A tryptophan sits on the helical surface of this target, a broad aromatic face that a binder can cover with rings, aliphatic side chains or both. Around it lie phenylalanines and leucines, with a few charged and polar residues at the edges. The target is the C-terminal domain of a TetR-type transcriptional regulator from Chloroflexota, and the binder is a nanobody. TetR-family proteins typically switch genes off until a small molecule releases them from DNA.

Structures and changes in binding alike were computed by a model that judges predicted interfaces; nothing here was measured. Both chains are numbered sequentially from their first residue.

Target sequence: MAQLDDFLNRLVMFTEMYTPLLREAQLQGLHYFVKKEGTPQYWQQATVLGLLRTAVATGEIPAEMDIDYLADAVLAPLNAQLFQHQRQVEGFSPERISAGLRAFVARLRLDA

Starting nanobody: EVQLVESGGGLVQAGGSLRLSCVASGISELPEFMAWYRQPPGNERDWVATIFDEYPNYADSVKGRFTVSRDNAKNTLYLQMNSLEPEDTATYYCWDFANNIWGQGTLVTVSS

Co-folded model of the target and the binder:
């Protein structure tokens, strides 16, 4: 879980840097959830899934959790359109978005 | 400005090992998101591995045999290739996502 926390913080800051490029691809109607090797969607989901597997193996989260679905669910709030709206209209700082997402994900822990 | 130079390729027998290096110049530190690709003779460029900060991901064909790592002090990205097979024969390229810059490539030939 500590590595997942660190990964999500870094990914929020990366998203902040490249939101215009990511949003342009989304607006052109490119299929976003084709999990083809070499795409941003693939490596992000694969990384989160791997970190969740480690957390199951160490007993930090319940073994019965659907970690394949959770990997997608953890990343869904970083949708470029939503992220840009939160940044530009709602005035959320990247730090606030990161803290909120990581706090939400931390509730998956057995001792949460 | 940013230039990527690969090295460490060569001829190796099947089952052997090689370590490729990708040195970045024109920047003070390695980009956060980098990748390795390879182009087999007469084929298109295929994804091999990605690294986002310390979080690697691998194509299924190399998983468990290849390891990507970074040395930020040397501005160098590494690809450790173990248990090499003839189908790993290709020109290997490193890639900087943020600047969309490729290295010139280093040839790896695996003989049976």
């Amino acid at each position: 879980m500590a590595q997942l926390d660190d990964f999500l913080n870094r990914l929020v800051m990366f998203t902040e840097m490249y939101t215009p490029l990511l949003r342009e691809a989304q607006l052109q109607g490119l299929h976003y959830f084709v999990k083809k090797e070499g795409t941003p969607q693939y490596w992000q989901q694969a990384t989160v899934l791997g970190l969740l597997r480690t957390a199951v193996a160490t007993g930090e989260i319940p073994a019965e959790m659907d970690i394949d679905y959770l990997a997608d669910a953890v990343l869904a709030p970083l949708n470029a359109q939503l992220f840009q709206h939160q940044r530009q209209v709602e005035g959320f700082s990247p730090e606030r978005i990161s803290a909120g997402l990581r706090a939400f994900v931390a509730r998956l822990r057995l001792d949460a | 400005e940013v230039q990527l130079v690969e090295s460490g390729g060569g001829l190796v027998q099947a089952g052997g090992s090689l370590r490729l290096s990708c040195v970045a110049s024109g920047i003070s530190e390695l980009p956060e998101f980098m990748a390795w690709y390879r182009q087999p003779p007469g084929n298109e460029r295929d994804w091999v591995a990605t690294i986002f900060d310390e979080y690697p991901n691998y194509a299924d064909s190399v998983k468990g045999r290849f390891t990507v790592s970074r040395d930020n002090a040397k501005n160098t990205l590494y690809l450790q290739m173990n248990s090499l097979e003839p189908e790993d024969t290709a020109t290997y390229y490193c890639w900087d996502f943020a600047n969309n810059i490729w290295g010139q490539g280093t040839l790896v030939t695996v003989s049976s």

In the starting model, the binder's CDR2 lay at the centre. Its F52 covered target F7, R10, L11, F14 and W43, while its Y55 reached Q3, D6, F7, T47 and L51. Binder N57 sat against W43 and T47. From CDR1, F33 met F14 and W43; from CDR3, F97 met F14, Y18 and L21.

## Step 1: Y55D, Y58W, F97L

This triple mutation was predicted to diminish binding by a large margin, and the parent sequence stayed as it was. Binder Y55 had hydrogen-bonded to D6 and to the backbone of Q3 while its ring lay against F7, T47 and L51. F97 had covered F14, Y18 and L21, and Y58 had only grazed Y42. The model gave no reliable placement for the variant, so its new contacts are unknown. One likely contributor is D55, which would bring a negative charge towards the target's own D6, but the three changes cannot be separated.

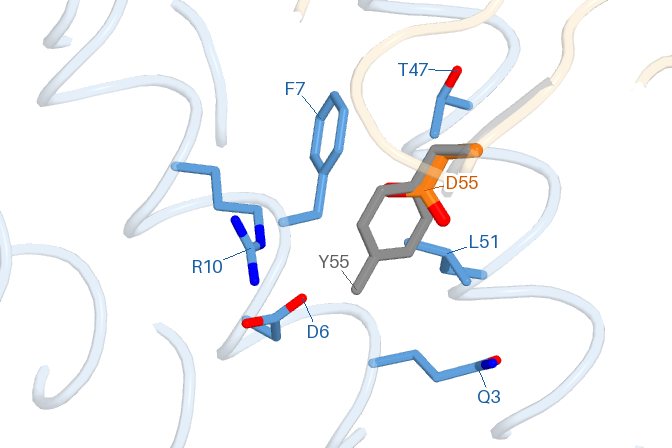
Close-up of Y55D laid onto the earlier pose, with the old side chain in gray, the new one in orange and target residues including Q3, D6, F7 and L51 in blue. Dashes in these pictures mark polar contacts in a single prediction; the text counts only contacts that most of the models share.

## Step 2: F52L, Y55I, A59R

Again the set was predicted to bind much more weakly, and the parent sequence was kept. F52 had spanned F7, R10, L11, F14 and W43; Y55 had combined ring contacts with hydrogen bonds; A59 had sat at the margin near E37. No dependable pose emerged. I55 is greasy but cannot hydrogen-bond through its side chain, so losing the links to Q3 and D6 may have contributed. How much each mutation mattered remains open.

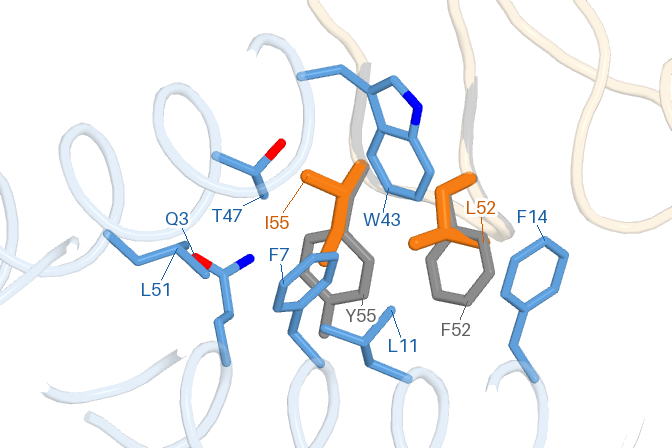
Close-up of F52L and Y55I laid onto the earlier pose, near target residues F7, L11, F14, W43 and L51.

## Step 3: N57H

Alone, this CDR2 mutation was predicted to diminish binding, and it was not carried forward. The N57 side chain had hydrogen-bonded to T47 and to the backbone of W43, while also resting against W43. With no trustworthy pose for H57, the contacts do not explain the drop.

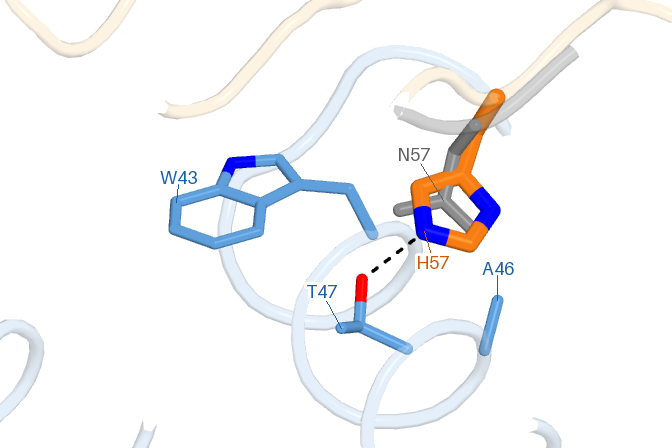
Close-up of N57H beside target residues W43, A46 and T47.

## Step 4: T50I, F52Y, Y55L

The parent sequence survived this step too: the three CDR2 mutations together were predicted to bind far more weakly. T50 had touched W43, F52 had covered the mostly hydrophobic patch around it, and Y55 had supplied both a ring and hydrogen bonds. The variant's placement was too uncertain to read. L55 could still offer a greasy surface but no side-chain hydrogen bond, a plausible part of the loss. Nothing here isolates it from T50I or F52Y.

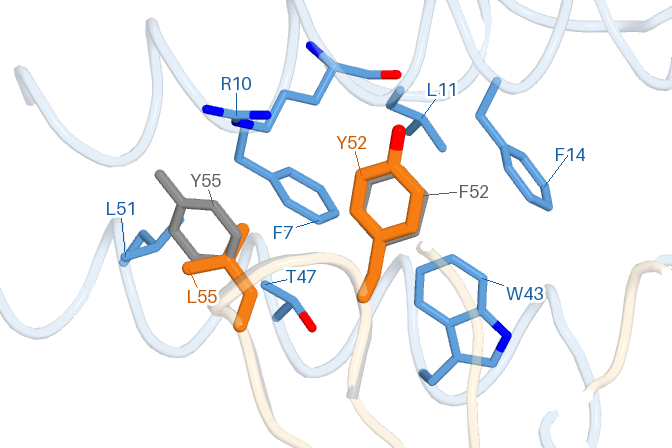
Close-up of F52Y and Y55L laid onto the earlier pose, near target residues F7, R10, F14, W43 and L51.

## Step 5: D53S

This single mutation was predicted to boost binding, and S53 entered the parent sequence. D53, in CDR2, had formed a salt bridge with target R10 but also sat close to D6, which carries the same negative charge. S53 gave up the salt bridge yet kept contact with R10, including a hydrogen bond. Relief from the repulsion near D6 may have outweighed the lost ionic pairing.

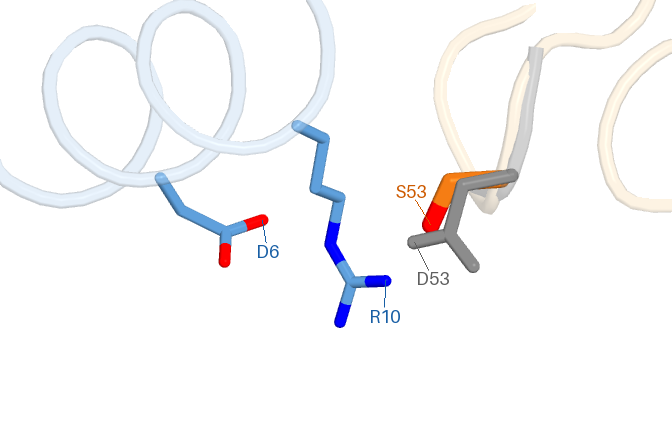
Close-up of D53S beside target residues D6 and R10.

## Step 6: N57H

Tested now beside S53, the histidine was once more predicted to bind more weakly, so N57 remained. This time the pose could be read. H57 still touched W43 and T47, kept a hydrogen bond to T47 and added contact with A46, but the bond to the backbone of W43 was gone. Elsewhere, binder F97 lost its contact with Y18. The missing backbone bond may account for some of the decline, despite the wider contact of the larger side chain.

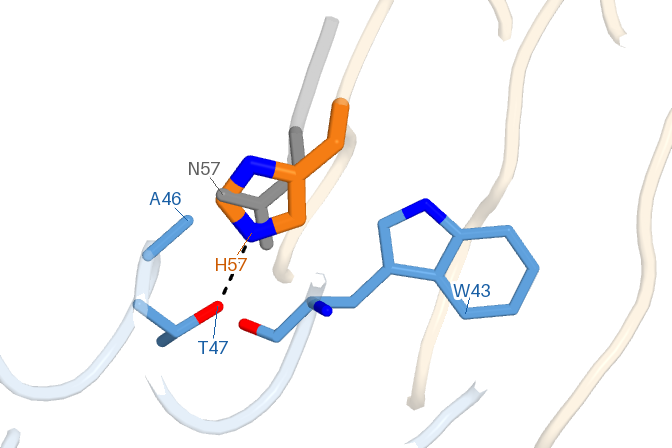
Close-up of N57H beside target residues W43, A46 and T47.

## Step 7: S53L, N57H, N99G

Together these mutations were predicted to bind more tightly, and all three joined the parent sequence. S53 had touched only R10; L53 reached F7, R10, L11 and F14. H57 made the same contacts as in step 6, and position 99 in CDR3 had no steady target contact before or after. The binder also shifted: F33 gained G38 and T39, E32 exchanged a salt bridge with R10 for contact with F14, and W47 let go of G38 and Y42. L53's added hydrophobic contact is a reasonable explanation, though S53L was not tested alone. N57H had been unfavorable by itself on this same parent, so it is unlikely to explain the gain unaided.

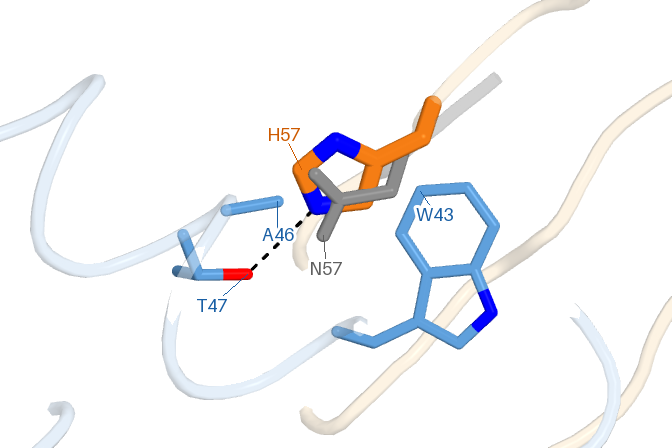
Close-up of N57H beside target residues W43, A46 and T47.

## Step 8: E32V, L53W, H57W

A large predicted loss of binding followed from this trio, leaving the parent sequence unchanged. E32 had touched F14 from CDR1, L53 had filled the space among F7, R10, L11 and F14, and H57 had engaged W43, A46 and T47. No reliable pose was available for the variant. Two tryptophans may simply have been too bulky for spaces occupied by leucine and histidine, but the combined test cannot say which change did the damage.

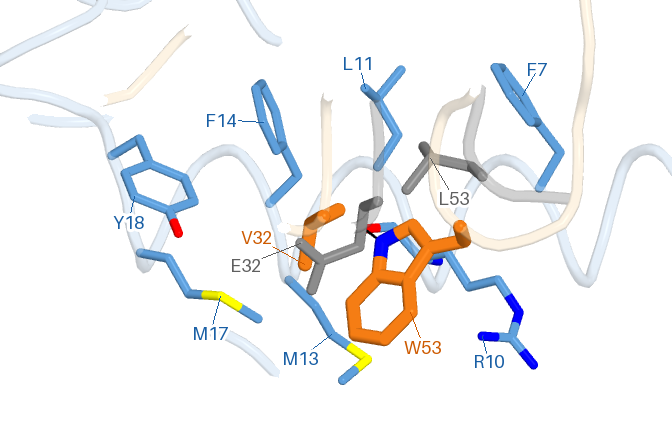
Close-up of L53W and E32V near target residues F7, R10, L11, F14 and Y18.

## Step 9: S28P

Binding was predicted to stay about the same, and S28 was retained. This CDR1 position had no steady contact with the target, either as serine or as proline. A change away from the interface would be expected to matter little unless it disturbed the loop, and no such effect appeared.

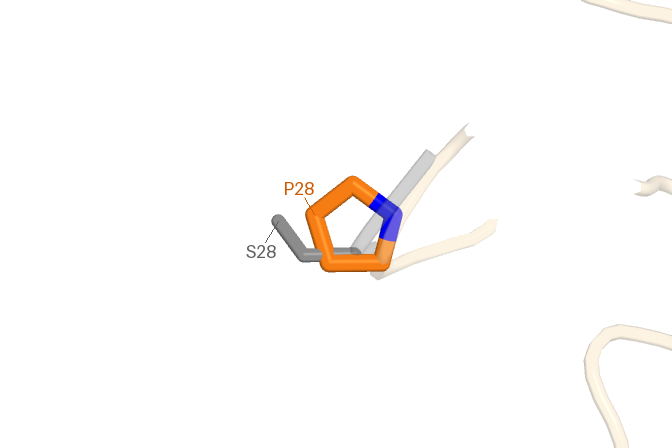
Close-up of S28P, with no target residue near enough to be drawn.

## Step 10: E54G

Removing this CDR2 side chain was predicted to boost binding, and G54 became part of the parent sequence. E54 had come only marginally near R10, and G54 made no steady contact of its own. The visible gains were next door: Y55 picked up contact with Q3 and a hydrogen bond to D6, while E32 lost F14. A smaller residue at 54 may have let Y55 settle better.

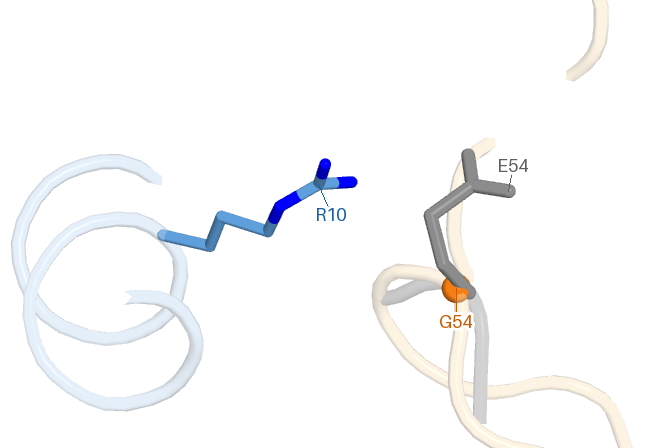
Close-up of E54G beside target residue R10.

## Step 11: T50M, F52R, A98R

These mutations were predicted to diminish binding greatly, and none was kept. In the parent sequence, F52 now covered F7, L11, F14, P40, W43 and Q44; T50 touched W43, and A98 in CDR3 met Y18. The variant had no dependable pose. R52 would place a positive charge in a largely hydrophobic patch, a likely source of trouble, although T50M and A98R may also have contributed.

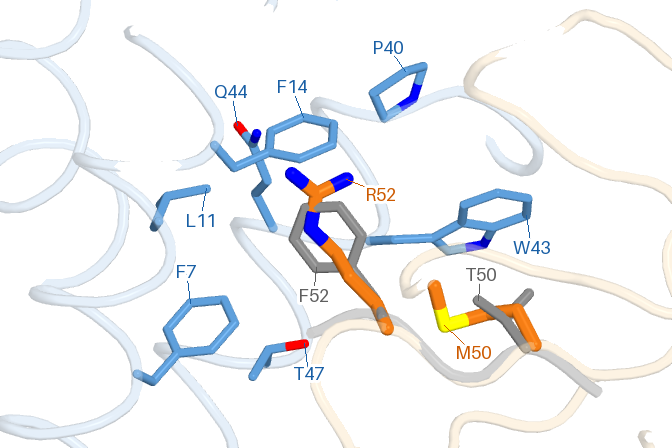
Close-up of F52R and T50M near target residues F7, L11, F14, P40 and W43.

## Step 12: H57D

Here a single mutation was predicted to bind far more weakly, and H57 stayed. It had rested on W43, A46 and T47 and hydrogen-bonded to T47. The pose of D57 was unreliable. Since the similarly sized but neutral N57 had been workable in earlier parents, the negative charge is the more likely problem.

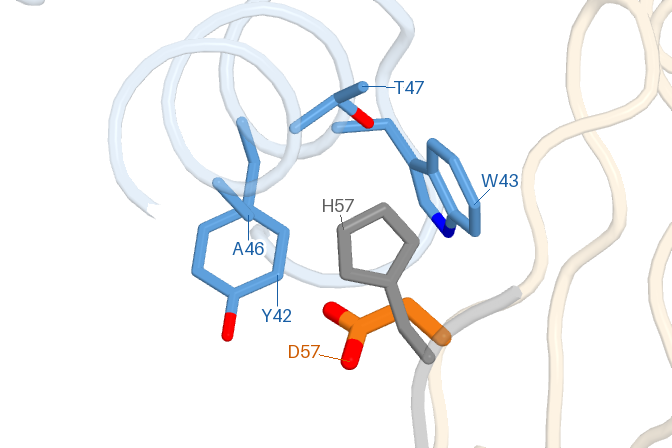
Close-up of H57D near target residues Y42, W43, A46 and T47.

## Step 13: L53Y

The predicted loss was large, and L53 was retained. L53 had touched F7, R10, L11 and F14; Y53 kept only R10. The whole pose moved, with F33 leaving G38 and T39 for F14, and F52 losing P40. New polar links, from E32 to Y18 and from binder D46 to K35, did not compensate. The larger, more polar tyrosine may have suited this hydrophobic pocket poorly.

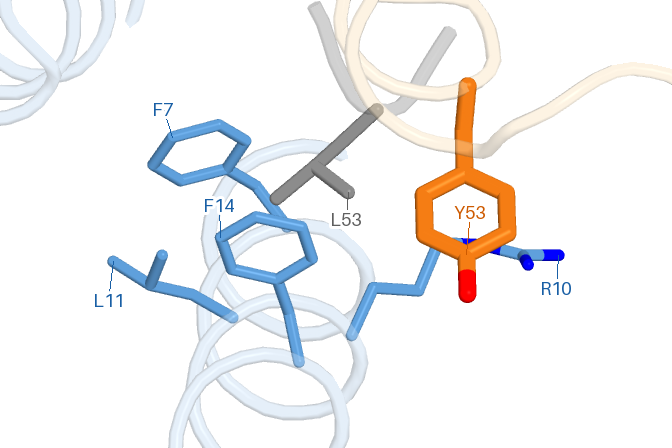
Close-up of L53Y near target residues F7, R10, L11 and F14.

## Step 14: F52S

Cutting the ring back to serine was predicted to diminish binding, though less drastically than the preceding step, and F52 remained. Of the six target residues F52 had covered, S52 touched only W43. L53 also lost L11 and F14. Contacts gained by F33 and W47 did not make up the difference. The small, polar serine probably left too much hydrophobic surface uncovered.

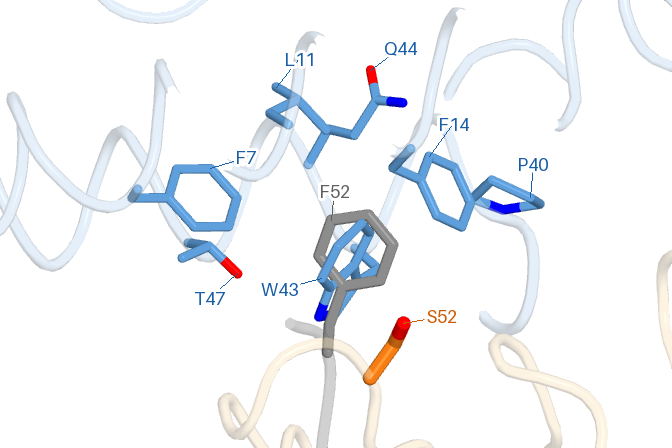
Close-up of F52S near target residues F7, L11, F14, P40 and W43.

## Step 15: F52W, L53Y, Y55S

This combination was predicted to bind much more weakly, and the parent sequence held. It altered three neighboring CDR2 contacts at once: F52 over the W43 patch, L53 among F7, R10, L11 and F14, and Y55 against Q3, D6, F7, T47 and L51. No pose could be trusted. L53Y had already been strongly unfavorable alone, so it probably contributed; the effects of F52W and Y55S remain unresolved.

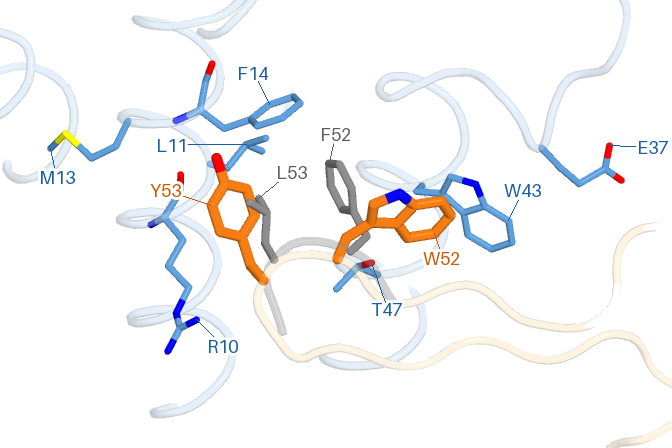
Close-up of F52W and L53Y laid onto the earlier pose, near target residues R10, L11, F14 and W43.

## Step 16: G54T

Threonine at this position was predicted to diminish binding severely, so G54 was kept. Neither residue touched the target steadily. Even so, Y55 lost its hydrogen bonds to D6 and the backbone of Q3, and L53 lost L11. The added side chain may have disturbed its neighbors, which would also fit the gain seen when E54 was removed.

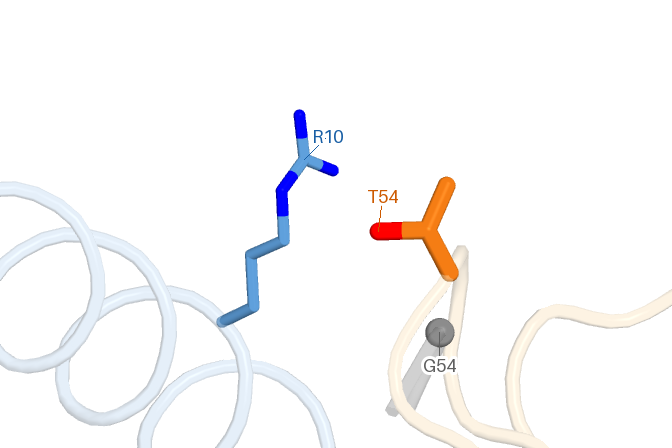
Close-up of G54T beside target residue R10.

## Where the sequence stood

The best design was the parent sequence from step 10, carrying D53L, E54G, N57H and N99G relative to the start. It was predicted to bind far more tightly than the starting nanobody, with moderate confidence in its interface.

Best nanobody: EVQLVESGGGLVQAGGSLRLSCVASGISELPEFMAWYRQPPGNERDWVATIFLGYPHYADSVKGRFTVSRDNAKNTLYLQMNSLEPEDTATYYCWDFAGNIWGQGTLVTVSS

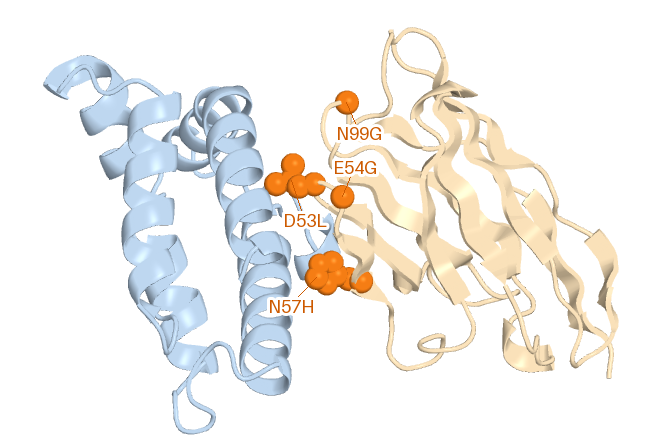
The whole final complex, with the target in pale blue, the binder in pale orange and the side chains that differ from the start as orange spheres.

## What this target wants from a binder

The predictions favor a hydrophobic CDR2 centred on F52 and L53. Position 52 wants a large aromatic side chain across F7, L11, F14, P40 and W43: serine was worse alone, while leucine, tyrosine, arginine and tryptophan failed only in combinations. At 53, the predictions favor leucine among F7, R10, L11 and F14. Serine improved on aspartate, but tyrosine was clearly unfavorable, and tryptophan was tested only in a losing group.

Tyrosine at 55 appears valuable because it joins ring contacts with hydrogen bonds to D6 and the backbone of Q3. Its replacements always came with other mutations, so that preference is less certain. Next to it, glycine at 54 is favored over glutamate and threonine, even though it makes no steady contact itself.

Beside W43, A46 and T47, position 57 calls for a neutral or weakly basic polar side chain. Histidine belongs to the best design, yet it was worse than asparagine in both single tests, so its benefit is unproven; aspartate is best avoided. F33, F97 and A98 add contacts around this core, but no single mutation tested their importance. Overall, the predictions favor filling the hydrophobic surface closely, keeping Y55's polar links, and avoiding negative charge near D6 or W43 and extra bulk at 53 and 54.